# Side-chain swaps in a minibinder against a GNAT acetyltransferase

Let us begin with an aspartate. It sat on a loop of our target, a GNAT family acetyltransferase from the PVC group, and presented both a charged side chain and its backbone to a helical minibinder of 72 residues.

The target sequence: MHRSGGGHVFSKSRLSPPPGDVERYPTEMHVDIRDASTHDAAAISLLVSSLAREHIGPSLGPGGLDVLIASLDFDSTLQRLKDDWLHLAAFDDRDLVAVVVVKPPIHLYHLFVRSDLQRSGIGTKLLDEADRRVQRSCGLRLATVNSSLNAVSAYMRFGFKPDGGVVDIDGVRFQPMSRHDCG

The starting binder: MSRLNRRGGTGPEAVLAYYLQQVEFWYPKRGTKEGRELARYYYEQFMEVYERYKDDPEAQELKRELEEVLAQ

A model of the two together, with the target as the first chain:
């Protein structure tokens, strides 16, 4: 399972109601994974911006969050969809709960999963499908990601390794990572 | 290529140097699909940063080094 949120963020769930309510959700939810379109741009932008503020923002330098959020806004999201970057989105009924974005052909641009679902395997399912799509289109696997500092260990579980040191440009901080076994 | 950024060598020169190093590694392997795609990726990443800092003498020097790699 991949966690794209911060490692110290925790909320399993709200406490159960009084004793007459014994059912809990299943620990795994059924989600529908499909290609996103320009009609999904607002939902994607809202999801990724919210998660970036919560989980990435604390690790950024001065002004870095504003720069990052600008890159995640509606217009930027819409443009990437129009540029045919691969967007795979996971939905619980009508609610967008996760997204993976590939900058063609082999760069993992985003992987975001709603915080309450990060232990559900959705991130792994999205990444695996993105890998299959990239392999079908160019014969390679996703090879690079610029990881937020909070997500490095999650990407290591996917086989990425740090490649060079942490980068800080105008307060935006990230760890470049690559999958060395592809070489 | 040195750490010129006060936060552990993470400034634009360090970024450019990192991307240059990656182009140096992958460009000689451009006869393979993987080498070609990664060399192109890191070249594009270099140029995105370079355009923001192209009046910086250190960035200009790194650009010249990139050009030497690509001339091989």
């Amino acid at each position: 399972m991949h966690r794209s949120g911060g490692g110290h963020v925790f909320s399993k769930s709200r406490l159960s109601p009084p004793p007459g309510d014994v059912e809990r959700y299943p620990t795994e939810m059924h989600v529908d994974i499909r290609d996103a379109s320009t009609h999904d741009a607002a939902a994607i932008s809202l999801l990724v911006s919210s998660l970036a503020r919560e989980h990435i923002g604390p690790s950024l330098g001065p002004g870095g969050l504003d720069v990052l959020i600008a890159s995640l806004d509606f217009d930027s999201t819409l443009q990437r969809l129009k540029d045919d970057w691969l967007h795979l989105a996971a939905f619980d009924d009508r609610d967008l709960v996760a997204v993976v974005v590939v900058k063609p052909p082999i760069h993992l641009y985003h992987l975001f999963v709603r915080s309450d679902l990060q232990r559900s395997g959705i991130g792994t399912k999205l990444l695996d499908e993105a890998d299959r799509r990239v392999q079908r289109s160019c014969g390679l696997r996703l090879a690079t990601v610029n990881s937020s500092l909070n997500a490095v260990s999650a990407y290591m579980r996917f086989g990425f390794k740090p490649d060079g040191g942490v980068v800080d440009i105008d307060g935006v901080r990230f760890q470049p990572m690559s999958r060395h076994d592809c070489g | 290529m040195s750490r010129l950024n006060r936060r552990g060598g993470t400034g634009p020169e360090a970024v450019l140097a990192y991307y240059l190093q990656q182009v140096e590694f992958w460009y000689p392997k451009r006869g393979t699909k993987e080498g070609r795609e990664l060399a192109r990726y890191y070249y594009e990443q270099f140029m995105e940063v370079y355009e923001r800092y192209k009046d910086d003498p250190e960035a200009q020097e790194l650009k010249r080094e990139l050009e030497e790699v690509l001339a091989q």

Every structure and outcome here came from computation, and none was measured in an experiment. Each variant was made from the best design so far, which I will call the reference, and compared with it.

## V15A+Y18L

Both swaps fell on binder helix 2. V15 rested against the target's V167 and I169. Y18 hydrogen-bonded to the side chain and backbone of that aspartate, D163, and lay against target G164 and P176.

For the V15A+Y18L variant, the predicted strength of binding shrank, and no reliable binding position emerged. Less nonpolar bulk and a missing hydroxyl were both plausible causes.

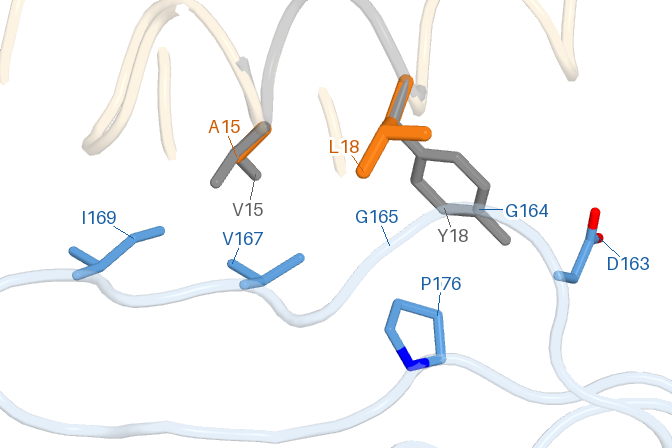
V15A+Y18L overlaid on the reference pose near target D163, V167 and I169, with old side chains gray, new ones orange and target residues blue. The close-ups each come from a single predicted structure, whose polar contacts are dashed; the discussion ignores those that don't recur across predictions.

## E48G

Here glycine replaced E48 on binder helix 3, a residue with no lasting target contact.

With E48G in place, modelled binding was weaker than for the reference. The binder's placement became uncertain. No lost contact explained this, although glycine may have loosened the helix.

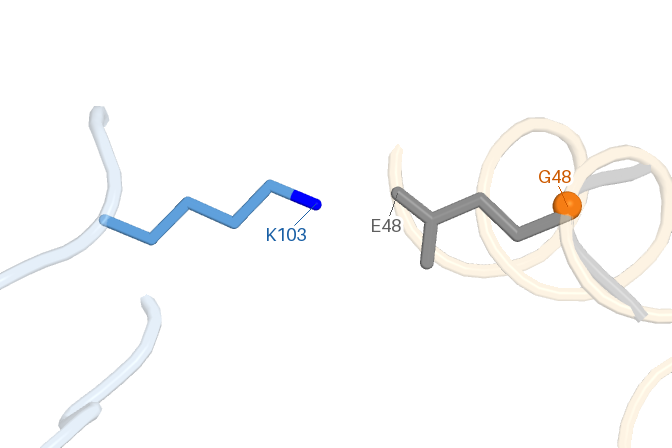
E48G overlaid on the reference pose, with target K103.

## R7E+V15W

This pair reversed the charge of R7, which had no stable target partner from its place on binder helix 1, and enlarged V15, beside target V167 and I169.

The computed effect on target engagement was a reduction. No convincing complex formed, perhaps because tryptophan was too bulky for the valine's place, though the charge reversal could also have mattered.

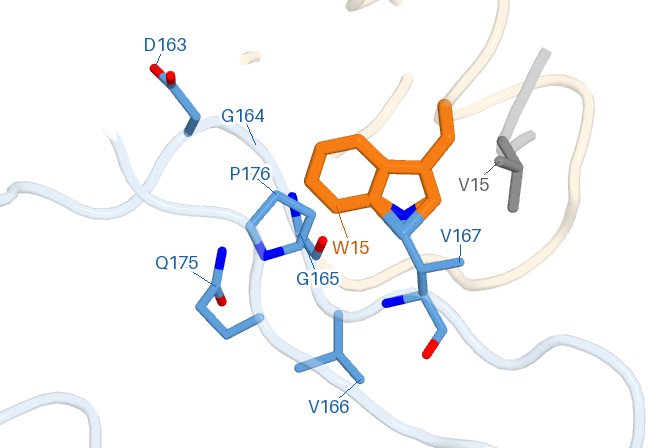
V15W with target residues including V166, V167 and P176.

## Q22E+Y42F

On binder helix 2, Q22 only grazed target D163. On helix 3, Y42 brushed the same aspartate, along with target T144 and S178.

For this variant, the expected strength of binding fell, and its position on the target was unresolved. A glutamate might have repelled D163, or the tyrosine hydroxyl might have been missed.

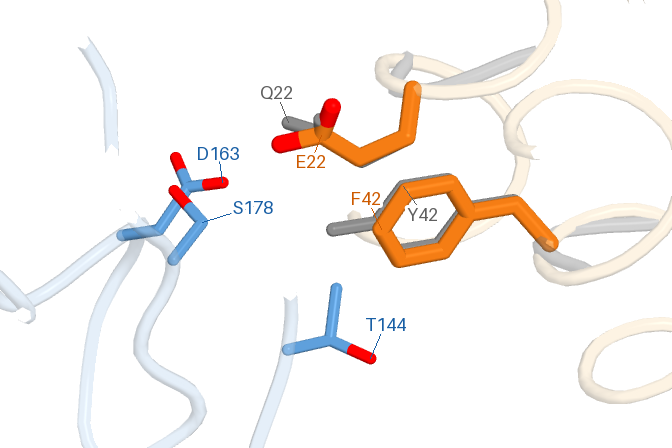
Q22E+Y42F overlaid on the reference pose near target T144, D163 and S178.

## Y41G+K63L

Y41, on binder helix 3, hydrogen-bonded to target H107 and leaned on both H107 and T144. K63, on helix 4, made no regular contact.

With both swaps in place, predicted binding was weaker than for the reference. The model could not place the binder reliably. I suspected the exchange of a packed ring for flexible glycine, but that swap was never tested alone.

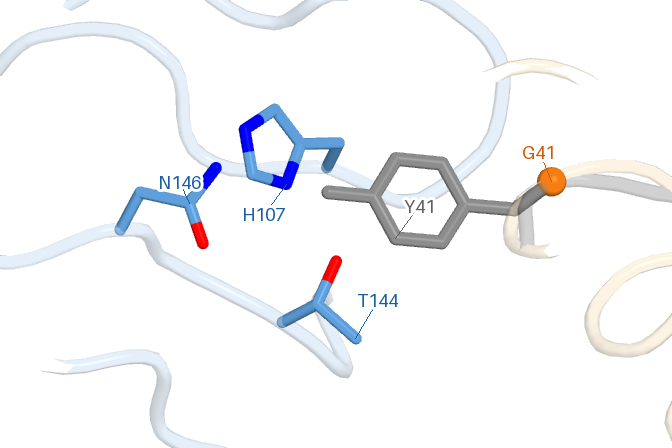
Y41G overlaid on the reference pose near target H107, T144 and N146.

## Q22K

This swap put lysine in place of the binder glutamine that skimmed target D163.

Predicted target engagement improved greatly, and the variant became the reference. K22 formed a salt bridge with D163. Elsewhere, the binder's F25 and W26 settled against target G183 and D181 respectively, and its Y42 hydrogen-bonded to target H180. The charge pair probably anchored helix 2 so that these contacts could form, a reading that also fitted the setback with Q22E+Y42F.

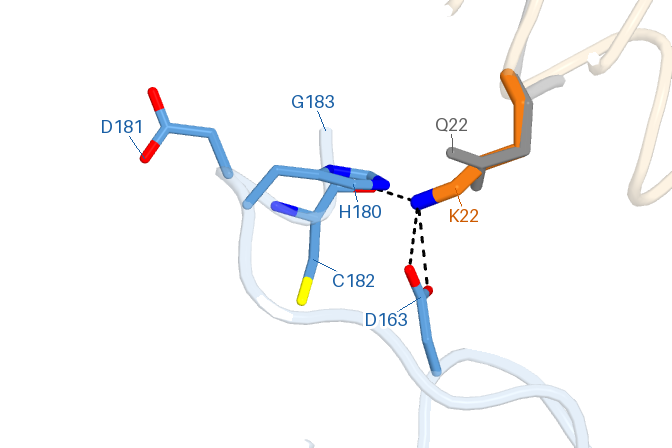
Q22K with target D163 and the stretch from H180 to G183.

## F25Y+R52H

The binder's F25, on helix 2, lay against target G183, while its R52, on helix 3, formed a salt bridge with target D170.

For this variant, the computed strength of binding persisted, and the reference stayed. Y25 still met G183, as one might expect of a similar ring, but H52 found no steady partner. The bridge to D170 therefore seemed dispensable, unless the tyrosine compensated.

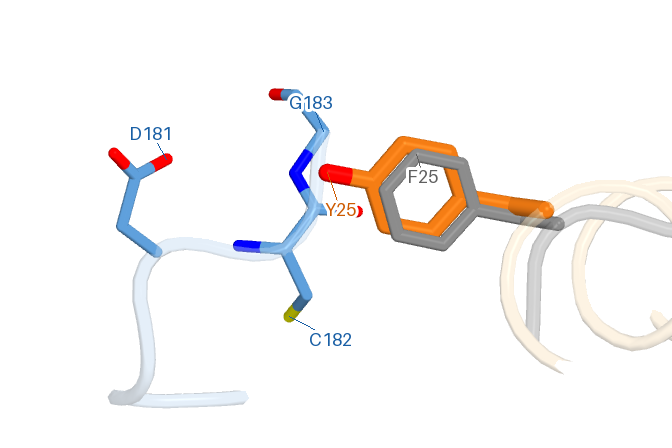
F25Y beside target D181, C182 and G183.

## E48K

In the current reference, the binder's E48 hydrogen-bonded to target S4. Lysine reversed its charge.

With E48K in place, binding was predicted to be weaker. K48 held no lasting contact, and binder F25 and W26 lost their packing against target G183 and D181. Repulsion from the target's nearby K103 may have shifted the binder.

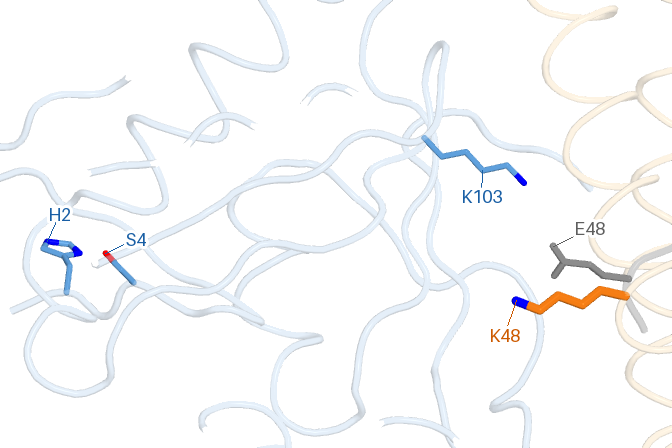
E48K with target H2, S4 and K103.

## Y18H+E48T

The binder's Y18 hydrogen-bonded to the backbone of target D163 and lay against D163, G164 and P176. Its E48 had the bond to target S4.

Modelled target engagement improved, and both swaps were carried forward. H18 kept the backbone bond and the packing with D163 and G164, but left P176, while T48 had no regular partner. Binder T10 also lost a backbone bond to target D168, and binder V15 lost touch with target I169. Histidine apparently sufficed as a hydrogen-bonding ring, but the contacts did not explain the gain, and neither swap could claim it alone.

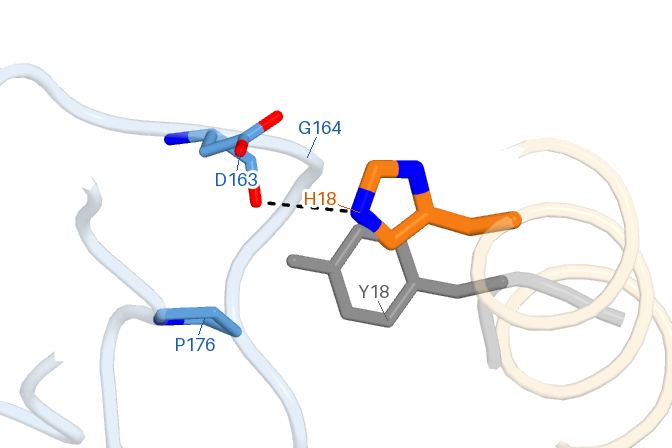
Y18H beside target D163, G164 and P176.

## K33R+Y41F

Now back to binder helix 3. K33 hydrogen-bonded to the backbone of target C138 and rested on C138 and L140. Y41 lay against target H107 and T144, with a hydrogen bond to the histidine.

For the K33R+Y41F variant, the predicted strength of binding grew, making it the reference. R33 kept the lysine's contacts, and F41 kept the packing without the bond. Binder E37 gained contact with target I106, and binder Q45 bonded to target N146. Arginine's several hydrogen-bond donors may have suited the backbone, and the ring at 41 seemed to matter more than its hydroxyl, but the two effects were not separated.

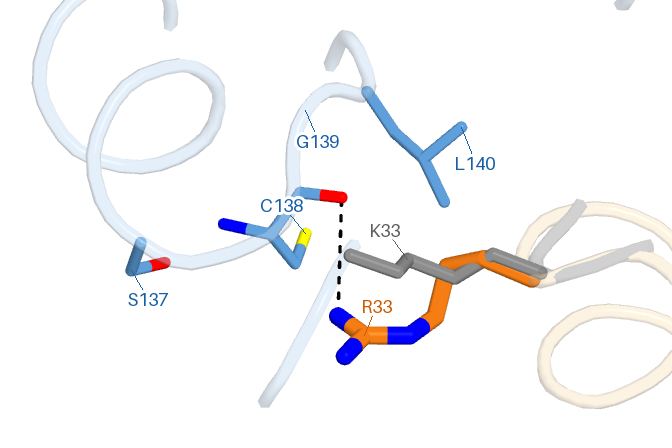
K33R beside target S137, C138, G139 and L140.

## Y19H+Y53F

Y19, on binder helix 2, lightly touched target N146, V167, F174 and P176. Y53, on helix 3, sat against target I169.

With this pair in place, computed binding was weaker than for the reference. Neither new residue kept a steady contact, and binder E37 left target I106, although binder H18 and Y42 gained hydrogen bonds to D163. Those bonds perhaps could not repay the loss of cover over a largely nonpolar surface.

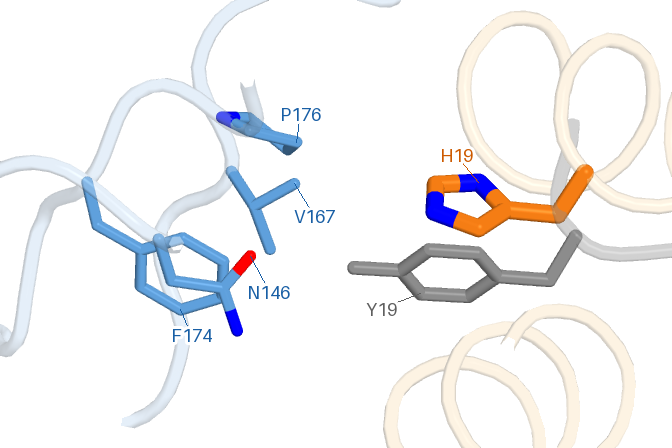
Y19H with target N146, V167, F174 and P176.

## Q45E

Q45, on binder helix 3, hydrogen-bonded to target N146. Glutamate offered a similar shape with a negative charge.

Expected target engagement was comparable, so the reference was retained. E45 also bonded to N146, suggesting that either side chain could serve as an acceptor.

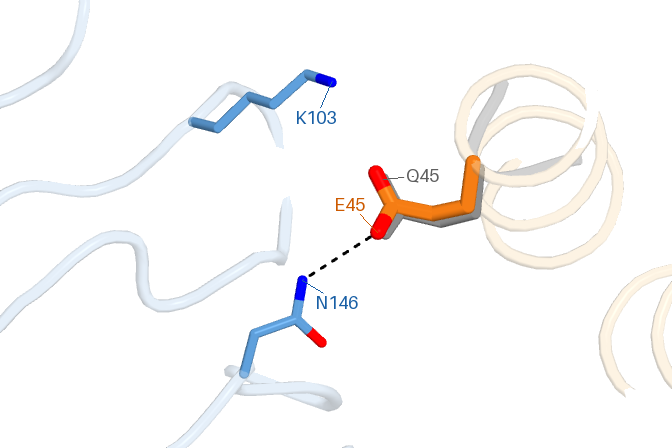
Q45E with target K103 and N146.

## E44Q+Y53M

On the same binder helix, E44 formed a salt bridge with target K103, and Y53 contacted target I169.

For this variant, the modelled strength of binding held about level, and neither swap was kept. Q44 only brushed K103, and M53 had no lasting partner. Neither original contact seemed essential, which cast suspicion on Y19H in the earlier pair without proving it responsible.

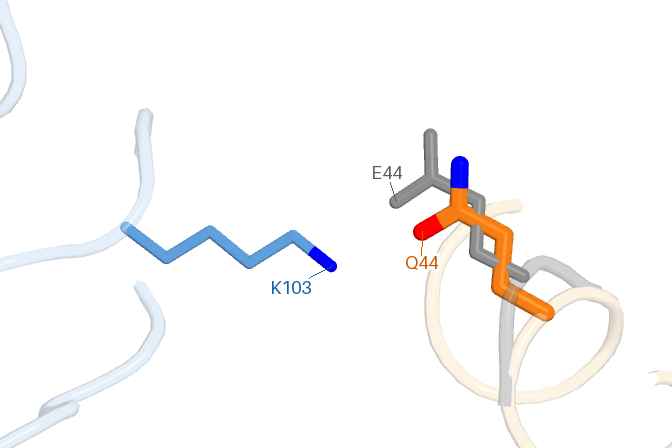
E44Q beside target K103.

## V49E

Here a charge replaced V49, a small nonpolar residue on binder helix 3 that rested against target I169.

With V49E in place, predicted binding was weaker than for the reference. E49 still touched I169. Binder Q21 gained contact with target G183, while binder E37 lost target I106. The likely cost was holding a carboxylate against a hydrocarbon surface that could not replace its water.

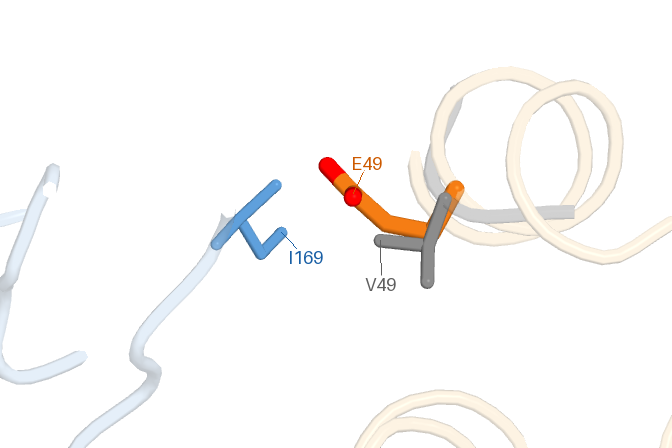
V49E beside target I169.

## K29R

K29 sat in a binder loop without a regular target contact, and arginine preserved its charge.

Computed target engagement was much the same, and the reference stood. R29 found no steady partner either, which probably explained the indifference.

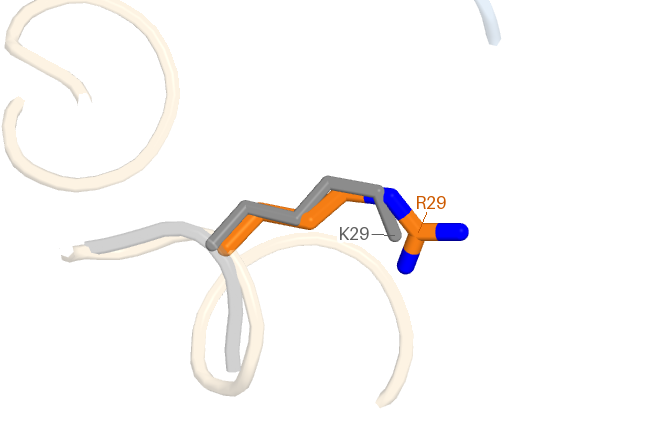
K29R, with no target residue near enough to be drawn.

## Y18H+Q22K+K33R+Y41F+E48T

These accumulated swaps made the best design overall, predicted to bind far better than the start, with a confidently modelled interface.

Its sequence: MSRLNRRGGTGPEAVLAHYLQKVEFWYPKRGTREGRELARFYYEQFMTVYERYKDDPEAQELKRELEEVLAQ

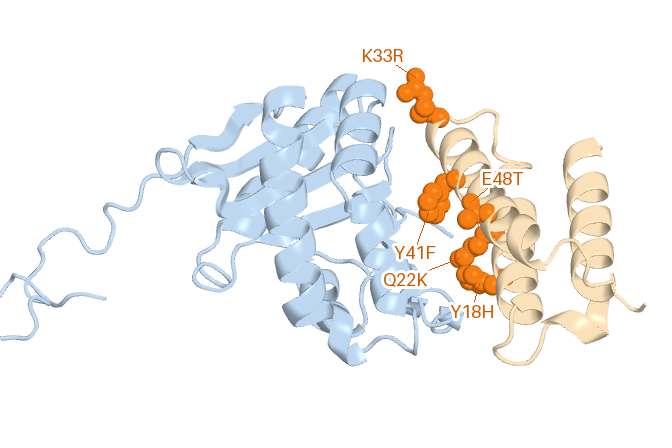
The whole final complex, with the target pale blue, the binder pale orange and the side chains that differ from the start as orange spheres.

So what did this target want? Most clearly, the predictions favored a positive side chain at binder position 22, facing target D163, with a hydrogen-bonding ring at 18 to meet that aspartate's backbone. Aromatic residues at binder positions 25, 26 and 42 engaged the target's tail, from H180 to G183.

Along helix 3, they favored arginine at 33 together with phenylalanine at 41, the first against the target's C138 backbone and the second against H107 and T144. They accepted glutamine or glutamate at 45, facing target N146, and preferred nonpolar valine at 49, facing I169. The salt bridges from binder positions 44 and 52 appeared negotiable.

Single swaps argued against glycine or lysine at binder position 48 and glutamate at 49. Less certainly, because the evidence came from pairs, the predictions discouraged an acid at 22, alanine or tryptophan at 15, histidine at 19, and removing the ring at 18 or 41.